The target is ribosomal protein L5 from Lactococcus.

Target sequence: MIKIPINATKLLGSKVTVDKTIEPVAPRAGVESGYTKYSATSPLQPQGFELRVPNGKGAKPTRRQEVVLTDVTVAYVRNRTPKGKYSQEYVVYAEALKLA

Starting nanobody, numbered sequentially along the chain: QVQLVESGGGLVQAGGSLRLSCAASGFTYGDPSLAWYRQAPGKEREWVAAILTAFGLRKYADSVKGRFTISRDNAKNTVYLQMNSLKPEDTAVYYCYVDLRGDYWGQGTQVTVSA

Backbone model:
């Protein structure tokens, strides 16, 4: 999976809300840092996107909390649909998360 | 200064088609993601579709998926919303929206779909 640096405001807007924590992912062999997966939204994308932030990097948002993300990258994913067509998805990574 | 101007609205019978345009100007930092919203009388404004910068990835509300197509003409800095198989419940004022360290909305264009 290739991560692409991107301007967070141009992609997501300036108003990103964490709707809920999906799950933490613990460190494991070969991966010394864990991360947490969140469900997040913005007015540009109210259907939501997955946000991943390394553990211990910033505040811990509560449900439906506006956040500021730093050093955003995206991983572009191309998924095959049941009809044999491709759907395009992405996952957002941020190096840190602060409460707005 | 940032400006968004919608056009292409009008009156159409159910089953018909319209193409909306959103011409953008005043962006000095490249192309932001853009969303279409709509608002029917007495209802809250609702998201319809978006085209995401960097990827050109397109997202749609479930109510319009398969009927509406968002696209972009980079040379004209214009985003389009092709609306096919229109239904009376698609009747609304349609707005384009960007967030460039602030909310920017167009003036809106009326779409009316008669039964």
């Amino acid at each position: 999976m290739i991560k692409i640096p991107i301007n967070a405001t141009k992609l997501l807007g300036s108003k990103v809300t964490v709707d809920k924590t999906i799950e933490p992912v613990a460190p494991r062999a070969g991966v010394e840092s864990g991360y947490t997966k969140y469900s997040a939204t913005s007015p540009l994308q109210p259907q939501g996107f997955e946000l991943r932030v390394p553990n211990g990097k910033g505040a811990k948002p509560t449900r439906r909390q506006e956040v500021v993300l730093t050093d955003v990258t995206v991983a572009y994913v191309r998924n095959r649909t049941p009809k044999g067509k491709y759907s395009q998805e992405y996952v957002v990574y941020a190096e840190a998360l602060k409460l707005a | 200064q940032v400006q968004l101007v919608e056009s292409g609205g009008g009156l159409v019978q159910a089953g018909g088609s319209l193409r909306l345009s959103c011409a953008a100007s005043g962006f000095t930092y490249g192309d932001p993601s853009l969303a279409w919203y709509r608002q029917a009388p007495g209802k809250e404004r609702e998201w319809v579709a978006a085209i995401l910068t960097a990827f050109g990835l397109r997202k749609y509300a479930d109510s319009v998926k398969g009927r509406f197509t968002i696209s972009r003409d980079n040379a004209k800095n214009t985003v389009y919303l092709q609306m096919n198989s229109l239904k009376p419940e698609d009747t609304a004022v349609y707005y384009c929206y960007v967030d460039l360290r602030g909310d920017y909305w167009g003036q809106g264009t009326q779409v009316t779909v008669s039964a």

All structures and binding outcomes described here are computed rather than measured.

In the first round, predicted binding after the nanobody mutations Ala54Phe and Arg101Tyr is on par with that of the starting design. Phe54 in CDR2 touches target Ile6, as alanine did, and Tyr101 in CDR3 rests against target Thr9, which arginine only grazed. Framework Trp47, however, loses its hydrogen bond to the backbone of target Leu44. The starting design remains the current lead.

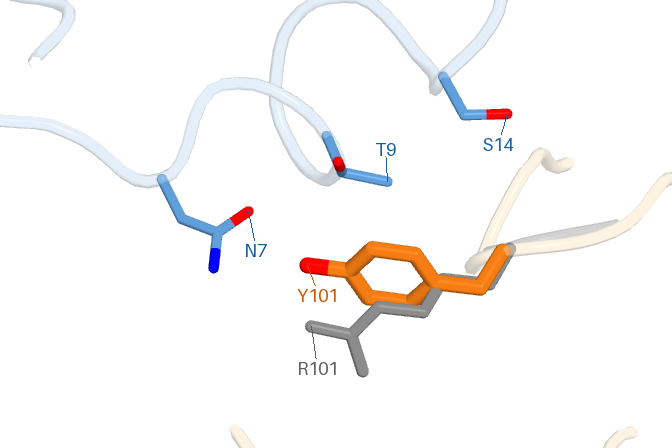
Arg101Tyr near target Asn7, Thr9 and Ser14, with the old side chain gray, the new one orange and target residues blue. Throughout, dashed lines are the polar contacts of just the one model drawn; some don't hold up in repeat predictions, and the text doesn't count them.

Gly30Tyr with Ser33Asp, both in CDR1, gives a far worse predicted binder that cannot be placed reliably. Gly30 hardly reaches the target, but Ser33 hydrogen-bonds to the backbone of target Lys10 and Leu11. A charged aspartate may suit this site poorly, since it cannot donate a hydrogen bond as the hydroxyl can.

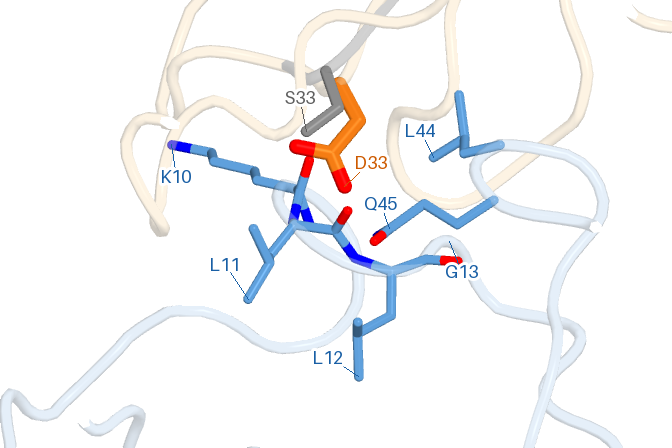
Ser33Asp overlaid on the earlier pose, near target Lys10, Leu11 and Leu44.

The CDR1 pair Tyr29Glu and Pro32Asn improves predicted affinity. Residue 29 gives up its backbone hydrogen bond to target Lys10, and Asn32, like proline, only brushes that lysine. Elsewhere, binder Phe55 picks up target Ile4. These contacts do not readily explain the gain. The variant becomes the current lead.

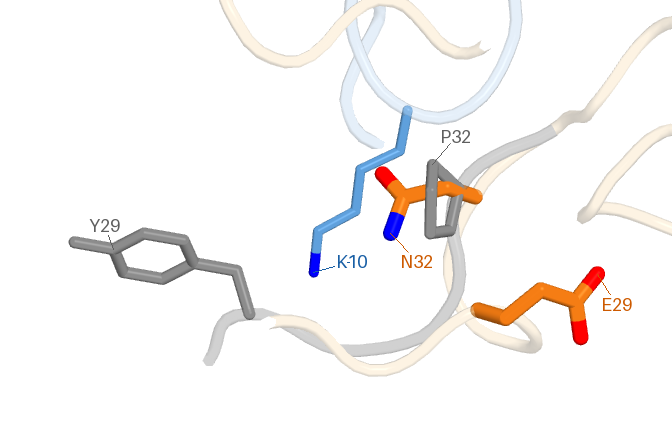
Tyr29Glu and Pro32Asn near target Lys10, with the old binder overlaid on the new pose.

The Ala35Trp, Lys59Thr variant loses much of its predicted affinity and has no dependable pose. Ala35 in CDR1 lies against target Leu44, where an indole ring may not fit. Lys59 in CDR2 only skims target Gln45, Gln47 and Tyr90 in the current lead, although it paired with target Glu89 at the start.

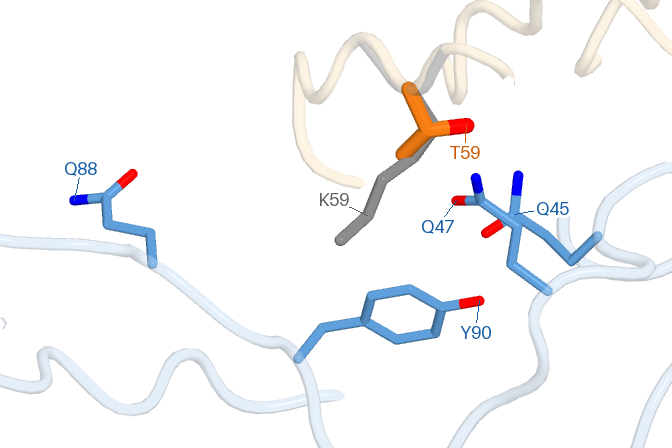
Lys59Thr overlaid on the earlier pose, near target Gln45, Gln47 and Tyr90.

Predicted binding after Leu52Val and Asp103Glu is worse than that of the current lead. Leu52 in CDR2 spans target Leu11, Gln45 and Tyr90, whereas the shorter valine reaches only Tyr90. Glu103 in CDR3 touches target Lys15 but loses aspartate's salt bridge. New salt bridges from binder Glu29 and Asp31 to target Lys10 evidently do not compensate.

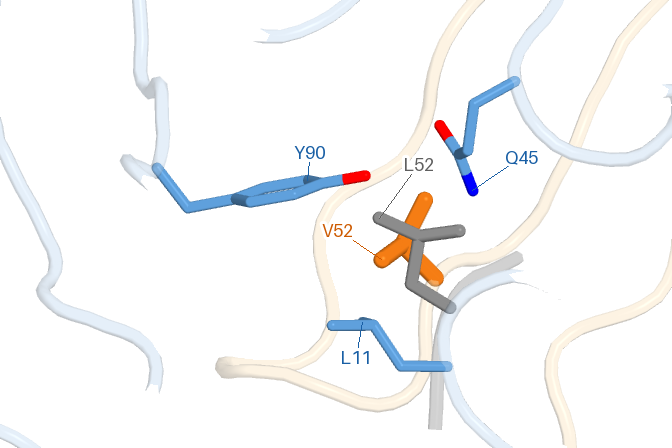
Leu52Val near target Leu11, Gln45 and Tyr90.

Combining Leu52Phe with Asp99Tyr yields a far worse binder in the model, with no trustworthy placement. Asp99 in CDR3 nestles against target Gly13 and Ser14, hydrogen-bonding to both the backbone and side chain of the serine. Tyrosine is probably too large to reproduce this arrangement, though the added bulk at 52 may also contribute.

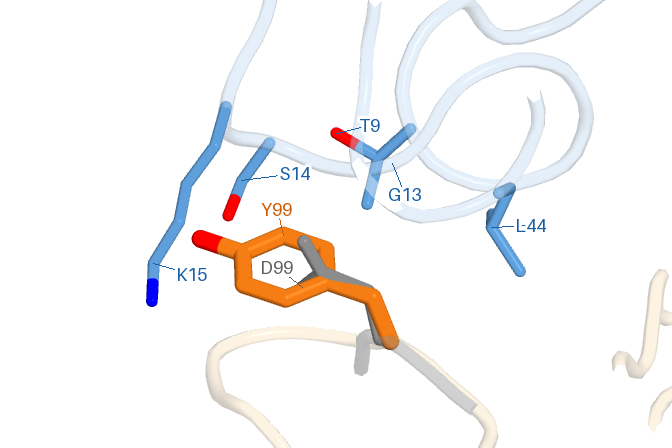
Asp99Tyr overlaid on the earlier pose, near target Gly13, Ser14 and Lys15.

Lys59Asn together with Asp99Asn greatly weakens predicted affinity and leaves the pose unresolved. Asparagine is close to aspartate in size, so the target's Ser14 site may need the carboxylate itself. Losing the long, positive side chain at 59 is another possible cause.

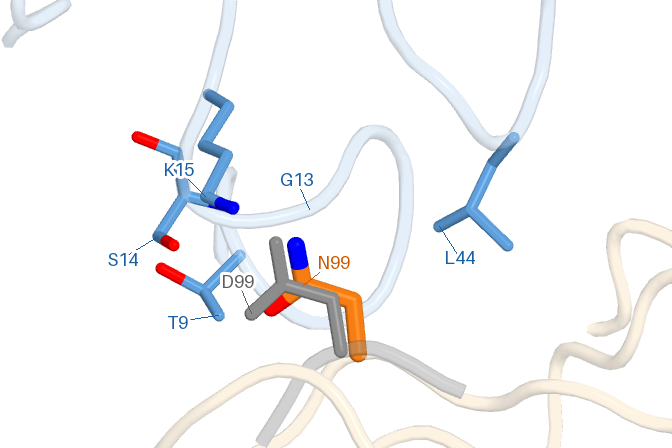
Asp99Asn overlaid on the earlier pose, near target Gly13, Ser14 and Lys15.

The CDR1 variant with Asn32His and Leu34Phe roughly keeps its predicted affinity. His32 meets target Lys10 more fully than asparagine does, while residue 34 stays at the fringe of target Leu44. Binder Glu29 gains a salt bridge to Lys10, but Ala35 and Phe55 let go of target Leu44 and Ile4, respectively. Neither mutation is kept.

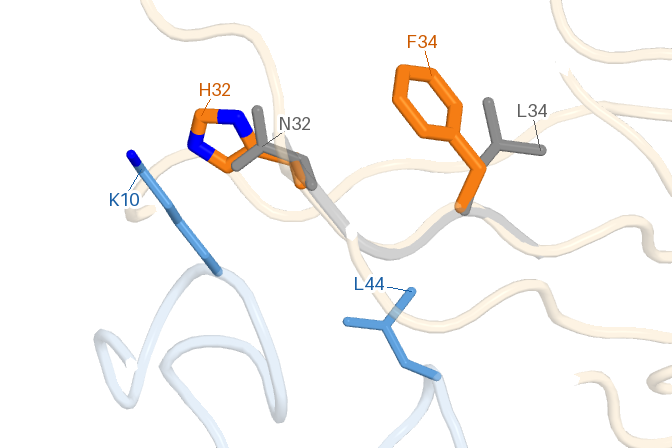
Asn32His and Leu34Phe near target Lys10 and Leu44.

After Thr53Tyr and Asp99Leu, predicted binding is far worse than that of the current lead, and no credible pose emerges. Thr53 in CDR2 sits against target Lys10 and Leu11, where a ring could crowd the interface. Leucine at 99 has no polar side-chain atoms to offer target Ser14.

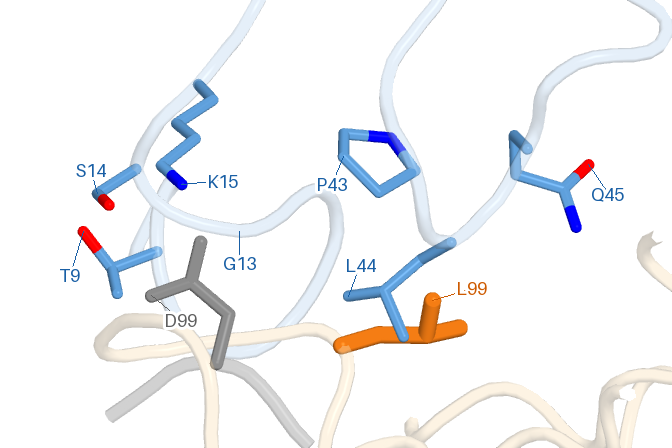
Asp99Leu overlaid on the earlier pose, near target Gly13, Ser14 and Lys15.

Leu34Ile with Asp99Tyr makes a much poorer predicted binder, again without a reliable pose. Residue 34 has little contact with the target and tolerated phenylalanine. Suspicion therefore falls on the loss of Asp99 and its hydrogen bonds to target Ser14, although that change is never tested alone.

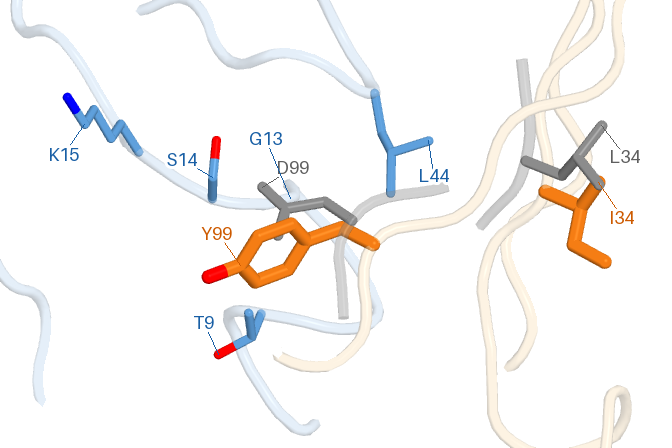
Asp99Tyr and Leu34Ile near target Gly13, Ser14 and Leu44.

The CDR2 pair Ala50Trp and Leu57Gln sharply weakens predicted affinity, leaving the binder's position uncertain. Ala50 lies just beside target Leu44 and Gln45, perhaps with too little room for tryptophan. Leu57 covers target Tyr76 and Tyr90, aromatic surfaces that polar glutamine may complement less well.

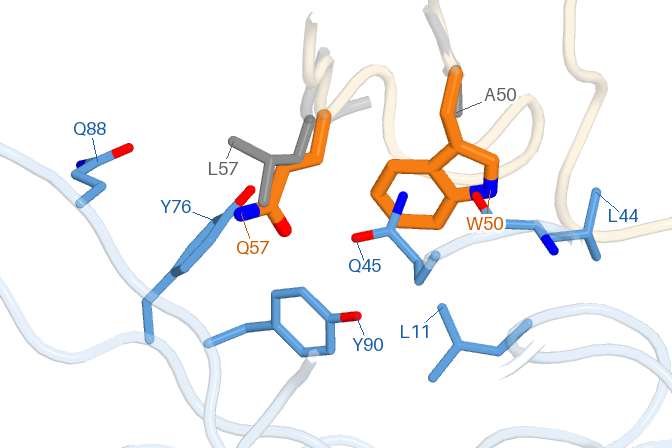
Ala50Trp and Leu57Gln overlaid on the earlier pose, near target Leu44, Gln45, Tyr76 and Tyr90.

The Ala54Leu, Phe55Ile variant gains predicted affinity. Leu54 presses against target Ile6 and Lys10, where alanine made only glancing contacts nearby. Ile55 keeps target Val74 and Tyr76, trades Ile4 and Ala75 for Ile6, Leu11 and Tyr90, and adds a backbone hydrogen bond to Tyr76. Binder Asp31 also forms a salt bridge with target Lys10. The two branched side chains together seem to fit this hydrophobic patch better, and the variant becomes the current lead.

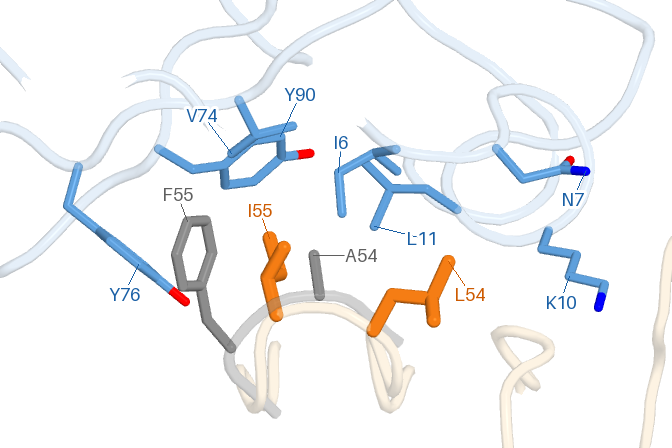
Ala54Leu and Phe55Ile near target Ile6, Lys10, Leu11, Val74, Tyr76 and Tyr90.

Predicted binding after Asn32Tyr and Ala35Ile falls far below that of the current lead. Ile35 adds target Pro46 to its Leu44 contact, but Tyr32 loses asparagine's hold on target Lys10, and binder Ser33 loses its hydrogen bonds to that residue. The extra bulk may push CDR1 out of register.

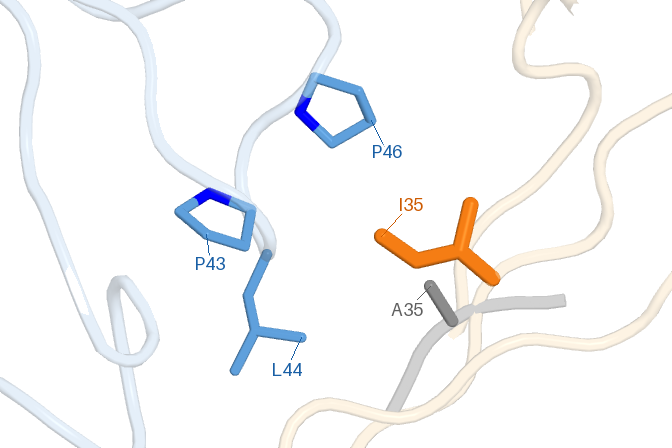
Ala35Ile near target Pro43, Leu44 and Pro46.

Ser33Lys plus Ala35Leu produces a far worse predicted binder with no settled pose. Lysine replaces the small hydroxyl group that engages the backbone of target Lys10 and Leu11, and leucine enlarges the residue facing target Leu44. Both positions appear short of space.

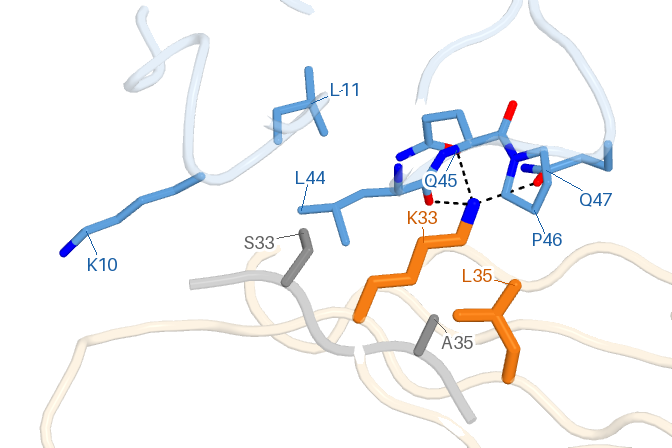
Ser33Lys and Ala35Leu overlaid on the earlier pose, near target Lys10, Leu11 and Leu44.

Leu52Phe paired with Gly102Thr weakens predicted affinity. Phe52 keeps target Gln45 and gains Leu11 and Leu44, but leaves Tyr90. Binder Lys59 swaps a salt bridge with target Glu89 for a hydrogen bond to Gln45, and Leu57 loses target Tyr76, suggesting that the ring shifts CDR2. Thr102 in CDR3 makes no lasting contact, where glycine grazed target Ser14.

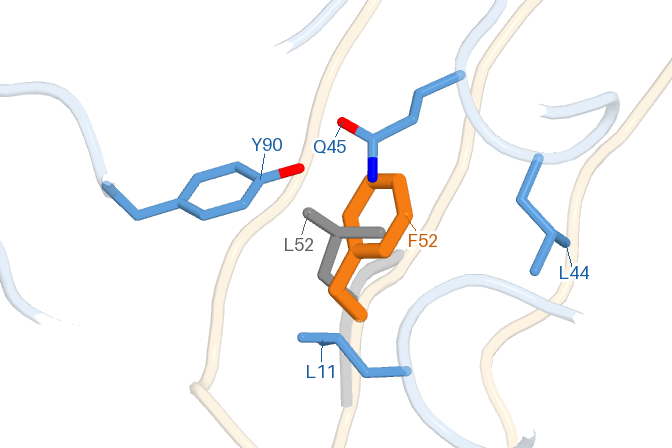
Leu52Phe near target Leu11, Leu44, Gln45 and Tyr90.

The Leu57Phe, Asp103Glu variant holds its predicted affinity about level. Phe57 retains target Tyr76 and Tyr90 and extends to Gln88 and Glu89, while Glu103 again forfeits the salt bridge to target Lys15. The two effects may cancel, and the current lead stands.

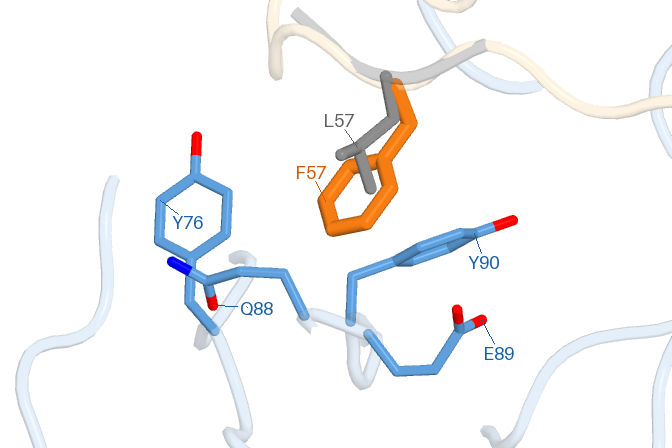
Leu57Phe near target Tyr76, Gln88, Glu89 and Tyr90.

The best design carries Tyr29Glu, Pro32Asn, Ala54Leu and Phe55Ile. It has a confidently modelled interface and is predicted to bind far better than the starting nanobody.

Final sequence: QVQLVESGGGLVQAGGSLRLSCAASGFTEGDNSLAWYRQAPGKEREWVAAILTLIGLRKYADSVKGRFTISRDNAKNTVYLQMNSLKPEDTAVYYCYVDLRGDYWGQGTQVTVSA

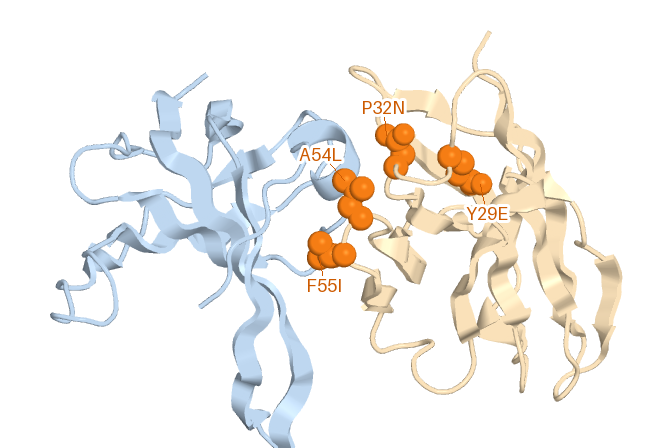
The final complex, with the target pale blue, the binder pale orange and the mutated side chains as orange spheres.

For this target, the predictions favor hydrophobic CDR2 side chains on the patch formed by target Ile6, Leu11, Val74, Tyr76 and Tyr90: leucine at 52 and 54, isoleucine at 55, and leucine or phenylalanine at 57. They favor small residues at 33, 35 and 50, with Ser33 bonded to the backbone of target Lys10 and Leu11. Binder Tyr37, Trp47, Tyr60 and Tyr97, never varied, hold the target's Pro43 to Gln47 loop. Asp99 supplies hydrogen bonds to target Ser14, while Asp31, Lys59 and Asp103 pair with target Lys10, Glu89 and Lys15, respectively.

The predictions argue against enlarging 33, 35 or 50, resizing Leu52, or replacing Asp99 or Lys59, even where a larger side chain adds contacts. Because the mutations come in pairs, these preferences for single positions remain inferences.